Researcher: The target is a GyrI-like small molecule binding domain-containing protein from Micromonosporaceae.

Target sequence: MSESKHIAAVYFSASTPGALFAKAAEWCNANDGRYEIEAVQFEENIHGVAPDERYDLSLYFEPRK

Starting nanobody: EVQLVESGGGVVQPGRSLRLSCAASGFTISDNMMSWVRQAPGKGLEWIGDIESSVVKIYNPSLKSLVTISRDDSTNTLYLQMNSLRAEDTAIYYCAKSESIASLYGDLWGKGTLVTVSS

Modeller: None of these binders has been made or assayed; all structures and binding effects are predictions.

Researcher: Numbering each chain sequentially, round 1 is I58V+I101E+Y105M, in the binder's CDR2 and CDR3. What happens?

Modeller: The start has no reliable pose, so its contacts are unknown. The variant is predicted to bind more weakly, and the start remains the reference. It lacks a reliable pose too, leaving the loss unexplained.

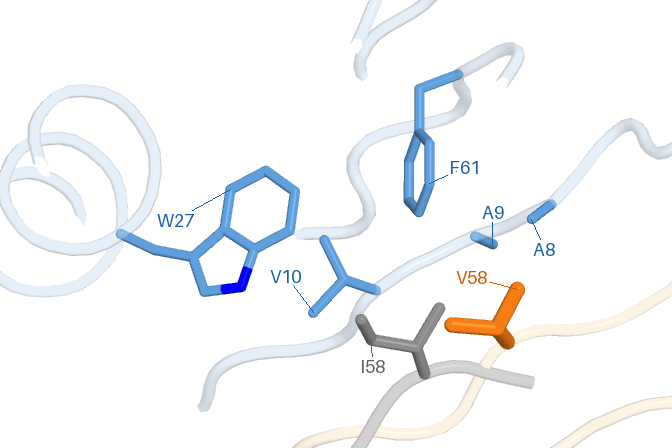
I58V near target Val10, Trp27 and Phe61, with the old side chain gray, the new one orange and target residues blue. The close-ups each come from a single predicted structure, whose polar contacts are dashed; a bond that most other predictions lack is treated as absent in the text.

Researcher: Round 2 is V56T, in CDR2, again with no known contacts beforehand.

Modeller: This is expected to enhance affinity and becomes the reference. The binder now has a credible pose, with Thr56 against target Trp27. Threonine is about valine's size, so its hydroxyl may better suit a partly exposed position.

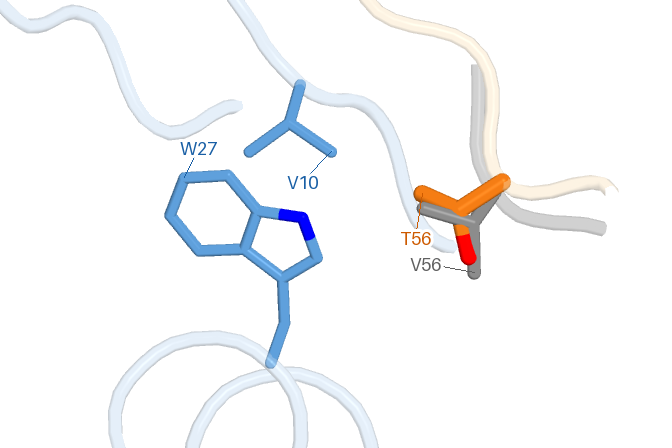
V56T near target Val10 and Trp27.

Researcher: What about E52H in round 3?

Modeller: Glu52, in CDR2, hydrogen-bonds to target Trp27. With histidine, the binder is predicted to bind far more weakly. It cannot be placed reliably, perhaps because histidine is a poor substitute for a carboxylate accepting tryptophan's ring NH.

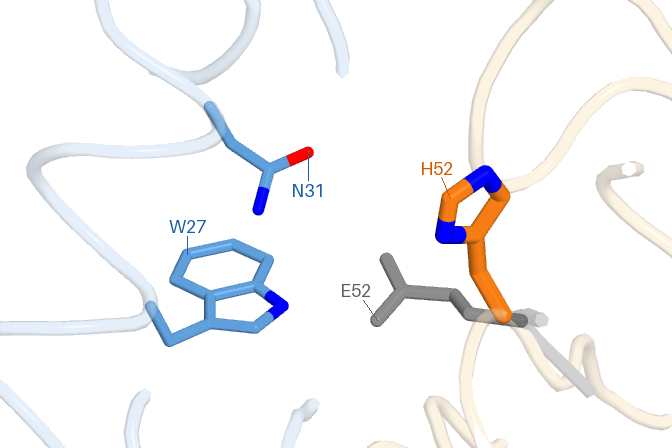
E52H near target Trp27 and Asn31.

Researcher: Round 4 makes two CDR3 edits, A102F+Y105G.

Modeller: Ala102 lies against target Pro63 and hydrogen-bonds through its backbone to target His6, while Tyr105 grazes target Met1. The pair is expected to reduce affinity sharply. No clear pose remains. Phenylalanine may crowd the site, or glycine may loosen the loop.

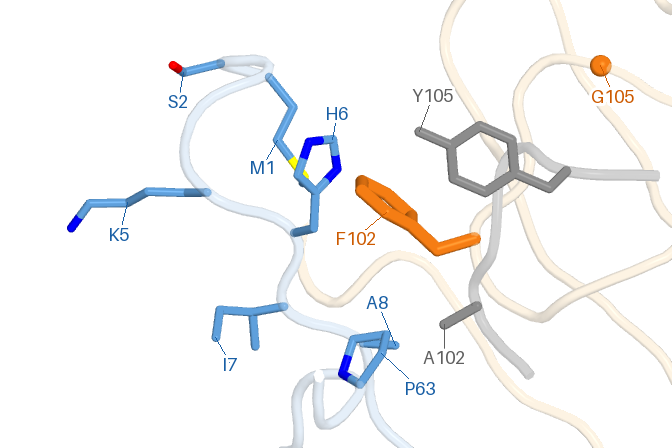
A102F+Y105G near target Met1, His6 and Pro63.

Researcher: Round 5 is T56I, replacing the threonine that rests on target Trp27.

Modeller: It is predicted to bind more weakly, and the pose becomes uncertain. Both valine and isoleucine trail threonine, which suggests that the hydroxyl matters more than hydrophobic bulk.

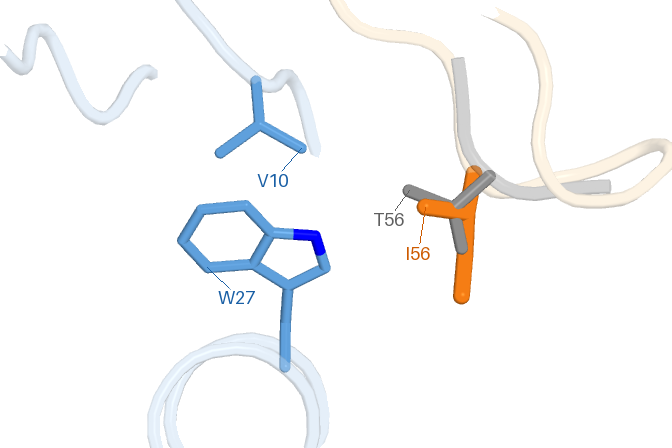
T56I near target Val10 and Trp27.

Researcher: How does Y59L+I101W fare in round 6?

Modeller: Tyr59, in CDR2, pairs its backbone with target Ala9 and touches target Tyr11. Ile101 sits against target Trp27, Arg34 and Phe61. The variant is predicted to bind more tightly and becomes the reference. Leu59 keeps both contacts, and Trp101 additionally reaches target Asn31 and Pro63, though binder Glu52 loses its hydrogen bond. Either edit could supply the gain.

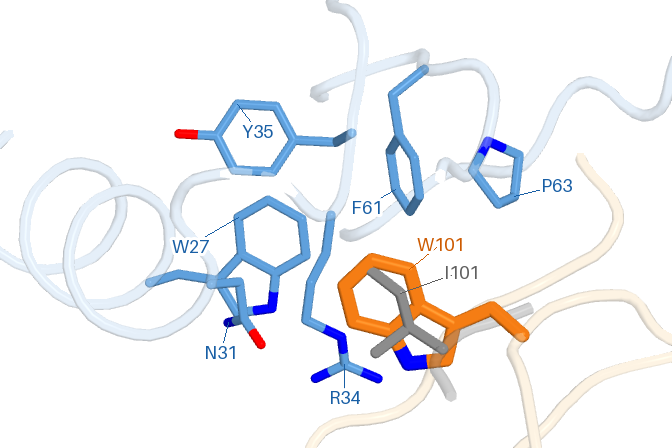
I101W among target Trp27, Asn31, Arg34, Phe61 and Pro63.

Researcher: Round 7 tries T56I+W101P.

Modeller: Thr56 now only brushes target Val10 and Trp27, while Trp101 covers that broad patch. These edits are expected to reduce affinity greatly, and no dependable pose emerges. Isoleucine at 56 is already disfavored alone, and proline probably adds to the cost by removing packing surface and constraining CDR3.

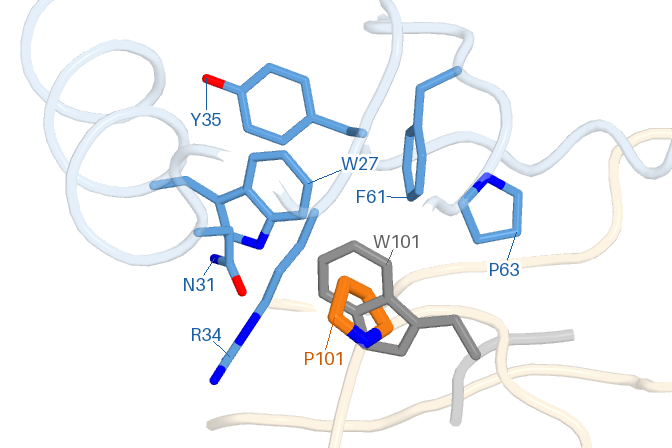
W101P among target Trp27, Arg34 and Phe61.

Researcher: Round 8 combines V55G+S100E+W101I.

Modeller: Unlike Trp101, binder Val55 and Ser100 have no lasting target contact. The combination is predicted to bind more tightly and is the new reference. Glu100 forms a salt bridge with target Arg34, and Ile101 contacts target Trp27, Arg34 and Phe61. In CDR2, Glu52 regains its hydrogen bond, Thr56 meets target Phe12, and Lys57 pairs backbones with target Tyr11. Charge pairing and a better seated CDR2 may both help, but no edit is isolated.

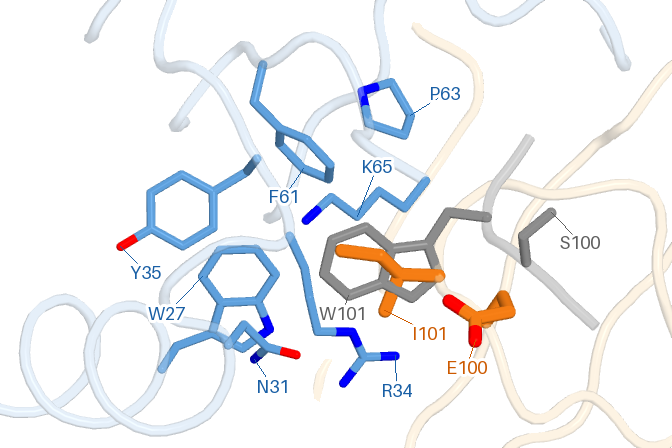
W101I+S100E near target Trp27, Arg34 and Phe61.

Researcher: Round 9 is L59Y, restoring tyrosine where leucine contacts target Ala9 and Tyr11.

Modeller: That is expected to reduce affinity. Tyrosine keeps those contacts, but binder Lys57 loses its backbone bond, and framework Trp47 leaves target Met1. The smaller leucine probably lets CDR2 lie better along the target strand.

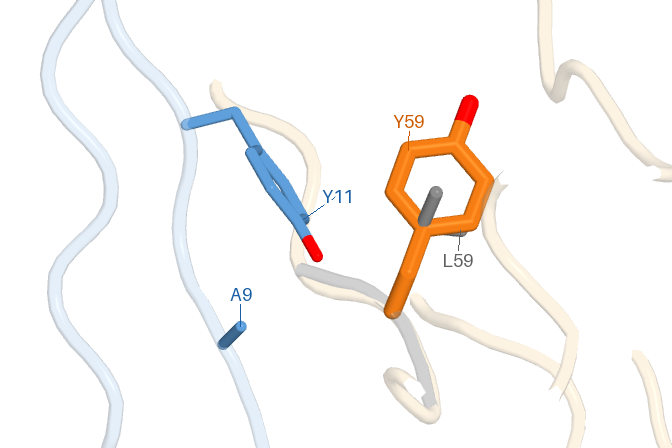
L59Y beside target Ala9 and Tyr11.

Researcher: And I101P+A102G in round 10?

Modeller: Ile101 contacts target Trp27, Arg34 and Phe61, and Ala102 holds target His6 and Pro63. The variant is predicted to bind more weakly. Pro101 touches only target Tyr35 and Phe61, while Gly102 loses the backbone bond and just skims Pro63. A new hydrogen bond from binder Glu100 to target Tyr35 apparently cannot make up for the lost packing.

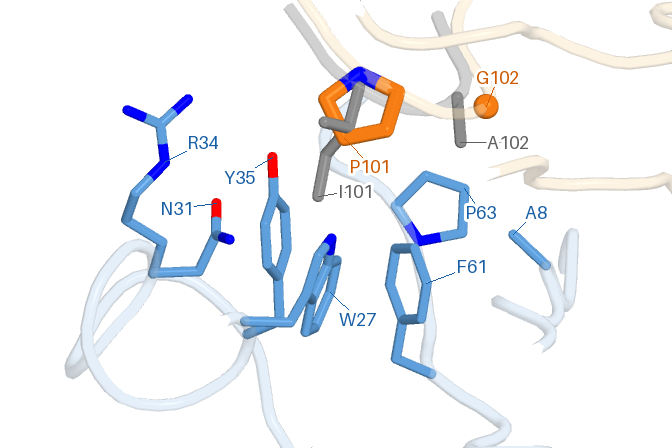
I101P+A102G near target Trp27, Tyr35, Phe61 and Pro63.

Researcher: Round 11 is E52L+I101W+A102W, changing those same CDR3 residues and the glutamate bonded to target Trp27.

Modeller: Together they are expected to reduce affinity severely, and the binder has no trustworthy placement. Leucine's side chain cannot hydrogen-bond, and adjacent tryptophans may overfill the site. Since Trp101 is accommodated in round 6, the other edits are likelier suspects.

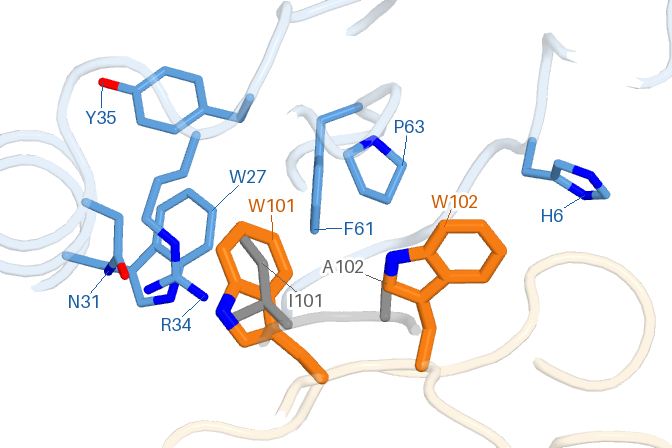
I101W+A102W near target His6, Trp27, Phe61 and Pro63.

Researcher: What does L59Y+A102L+Y105N do in round 12?

Modeller: Leu59 lies along target Ala9 and Tyr11, Ala102 meets target His6 and Pro63, and Tyr105 touches target Ser2. The result is predicted to bind much more weakly. Tyr59 keeps the strand contacts, but Asn105 has no stable partner. Leu102 reaches target Ile7, Ala8 and Pro63 without the backbone bond, and binder Ile101 loses target Trp27 and Arg34. Bulk at 102 may displace its neighbor, compounding the cost of Tyr59.

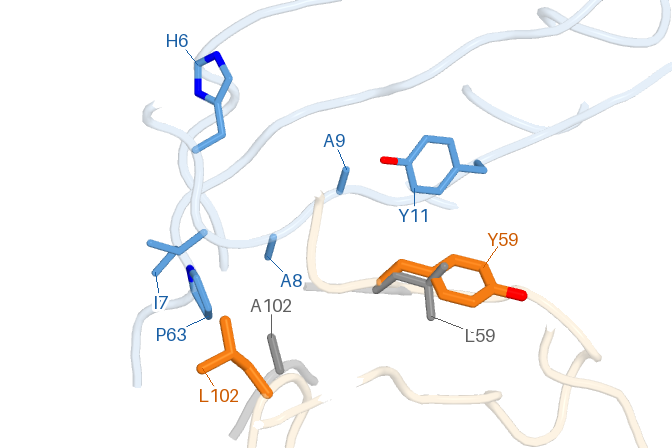
L59Y+A102L near target His6, Ile7, Ala8, Tyr11 and Pro63.

Researcher: Round 13 is E99D+E100R+A102M, all in CDR3.

Modeller: Glu99 grazes target Arg34, Glu100 forms the salt bridge to it, and Ala102 sits as before. This set is expected to reduce affinity greatly. Neither Asp99 nor Arg100 holds a contact. Met102 lies on target His6, Ile7 and Ala8, and binder Ile101 again loses target Trp27 and Arg34. Charge repulsion and crowding at 102 are both plausible causes.

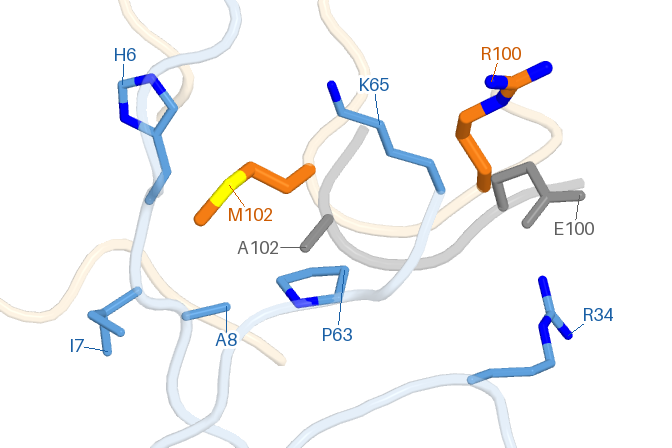
A102M+E100R near target His6, Ile7, Ala8 and Arg34.

Researcher: Round 14 is K57W, at the lysine whose backbone pairs with target Tyr11.

Modeller: It is predicted to bind far more weakly. Trp57 leans on that tyrosine, but the backbone bond disappears, and binder Trp47 and Leu104 leave target Met1. Side-chain packing seems a poor replacement for strand pairing.

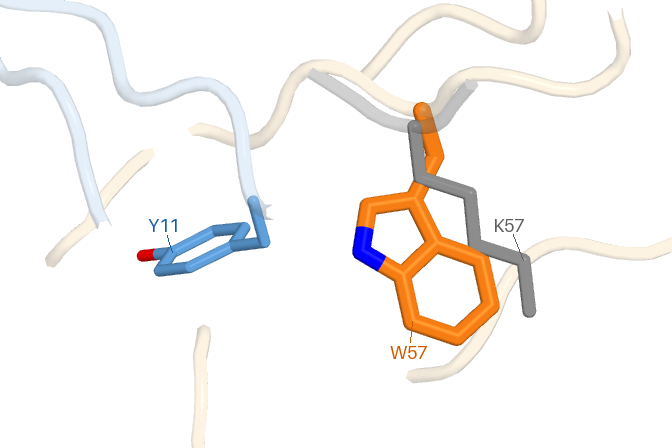
K57W beside target Tyr11.

Researcher: What about its neighbor, with I58Y in round 15?

Modeller: Ile58 nestles against target Val10 and Phe61. Tyrosine is expected to reduce affinity steeply. It keeps those contacts and adds packing and a hydrogen bond to target Trp27, but the pose shifts. Binder Glu52 loses its own bond to that tryptophan, and Thr56 leaves target Phe12. The ring is probably too large to fit without moving CDR2.

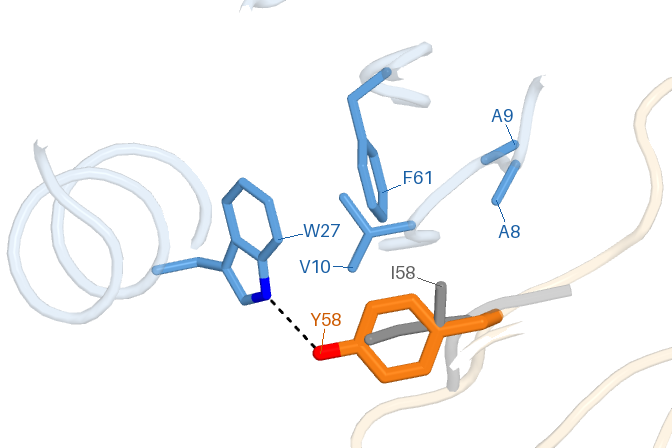
I58Y among target Val10, Trp27 and Phe61.

Researcher: Round 16 brings I29F+E100D+Y105D.

Modeller: Ile29, in CDR1, has no persistent target contact, Glu100 pairs with target Arg34, and Tyr105 touches target Ser2. The variant is predicted to bind more tightly and becomes the reference. Phe29 stays off the interface, Asp100 lightly contacts target Arg34 and Lys65, and Asp105 brushes that lysine. These contacts do not explain the gain, though extra negative charge near basic residues could help.

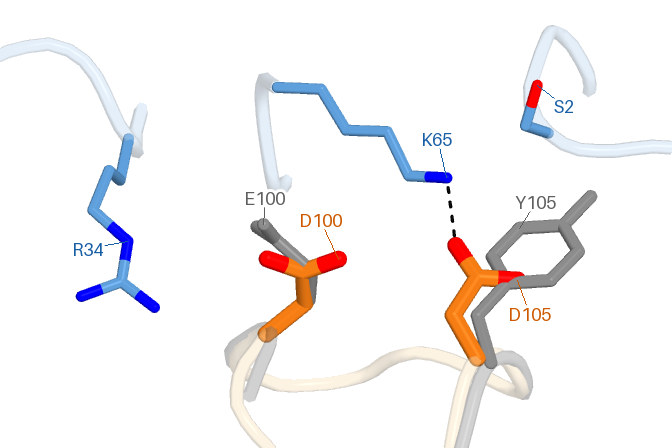
E100D+Y105D near target Ser2, Arg34 and Lys65.

Researcher: Round 17 is I58R+L59Y+I101V.

Modeller: Ile58 now touches target Val10, Trp27 and Phe61, Leu59 follows the target strand, and Ile101 meets target Trp27, Arg34 and Phe61. The edits are expected to reduce affinity drastically, with no reliable pose left. Placing arginine's charge in a hydrophobic patch is a likely cause, although the other edits may contribute.

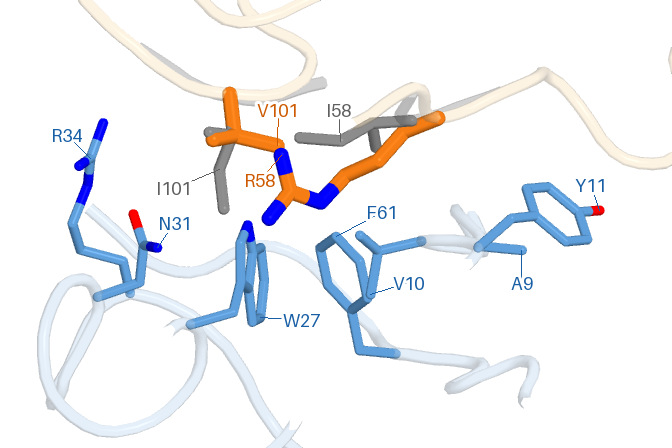
I101V+I58R laid onto the reference's pose, near target Val10, Trp27, Arg34 and Phe61.

Researcher: How does I58L+E99D compare in round 18?

Modeller: Ile58 occupies that same patch, and Glu99 has a backbone hydrogen bond to target Arg34. Predicted affinity is about unchanged, so the reference stays. Leu58 retains target Val10 and Phe61 but loses Trp27. Binder Asp99 keeps the bond, Asp100 gains a salt bridge to target Arg34, and Ala102 reaches target Phe61. Small gains and losses may cancel.

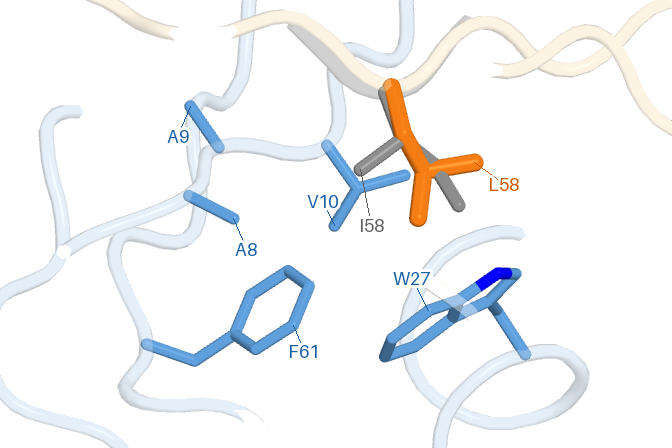
I58L among target Val10, Trp27 and Phe61.

Researcher: Which design is best overall?

Modeller: The round 16 design, which is predicted to bind far more tightly than the start and has a confidently modelled interface. Its net edits are I29F+V55G+V56T+Y59L+S100D+Y105D.

Final sequence: EVQLVESGGGVVQPGRSLRLSCAASGFTFSDNMMSWVRQAPGKGLEWIGDIESSGTKILNPSLKSLVTISRDDSTNTLYLQMNSLRAEDTAIYYCAKSEDIASLDGDLWGKGTLVTVSS

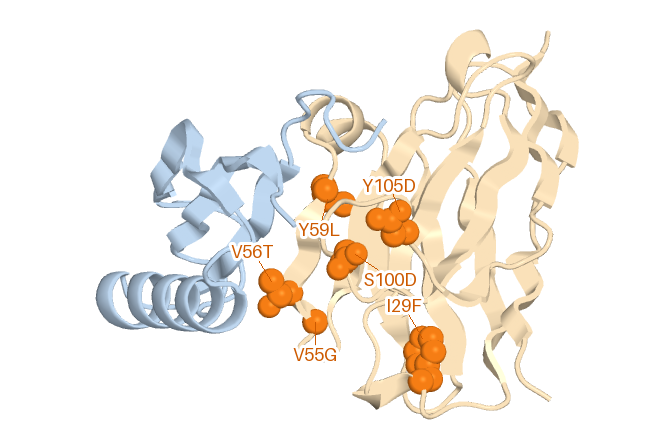
The final complex, with the target pale blue, the binder pale orange and side chains that differ from the start as orange spheres.

Researcher: What does this target want from a binder?

Modeller: The predictions favor a CDR2 that pairs with the target strand, through backbone bonds from Lys57 and Leu59 to target Tyr11 and Ala9. They prefer leucine to tyrosine at 59, small polar threonine at 56, and glutamate at 52 to bond with target Trp27. Position 58 suits a medium aliphatic side chain against target Val10, Trp27 and Phe61. Framework Trp47, Pro61 and Lys64 add packing, though no round varies them.

In CDR3, they favor isoleucine at 101 against target Trp27, Arg34 and Phe61, with tryptophan also accommodated, and alanine at 102 beside target His6 and Pro63. Acidic residues at 100 and 105 appear to suit target Arg34 and Lys65. All these CDR3 preferences rest on combined edits.

The predictions disfavor histidine at 52, purely hydrophobic valine or isoleucine at 56, tryptophan at 57 and tyrosine at 58. Less directly, they argue against arginine at 58 or 100, proline at 101, and glycine or bulk at 102. Added side-chain contacts seldom seem to pay when they cost backbone hydrogen bonds.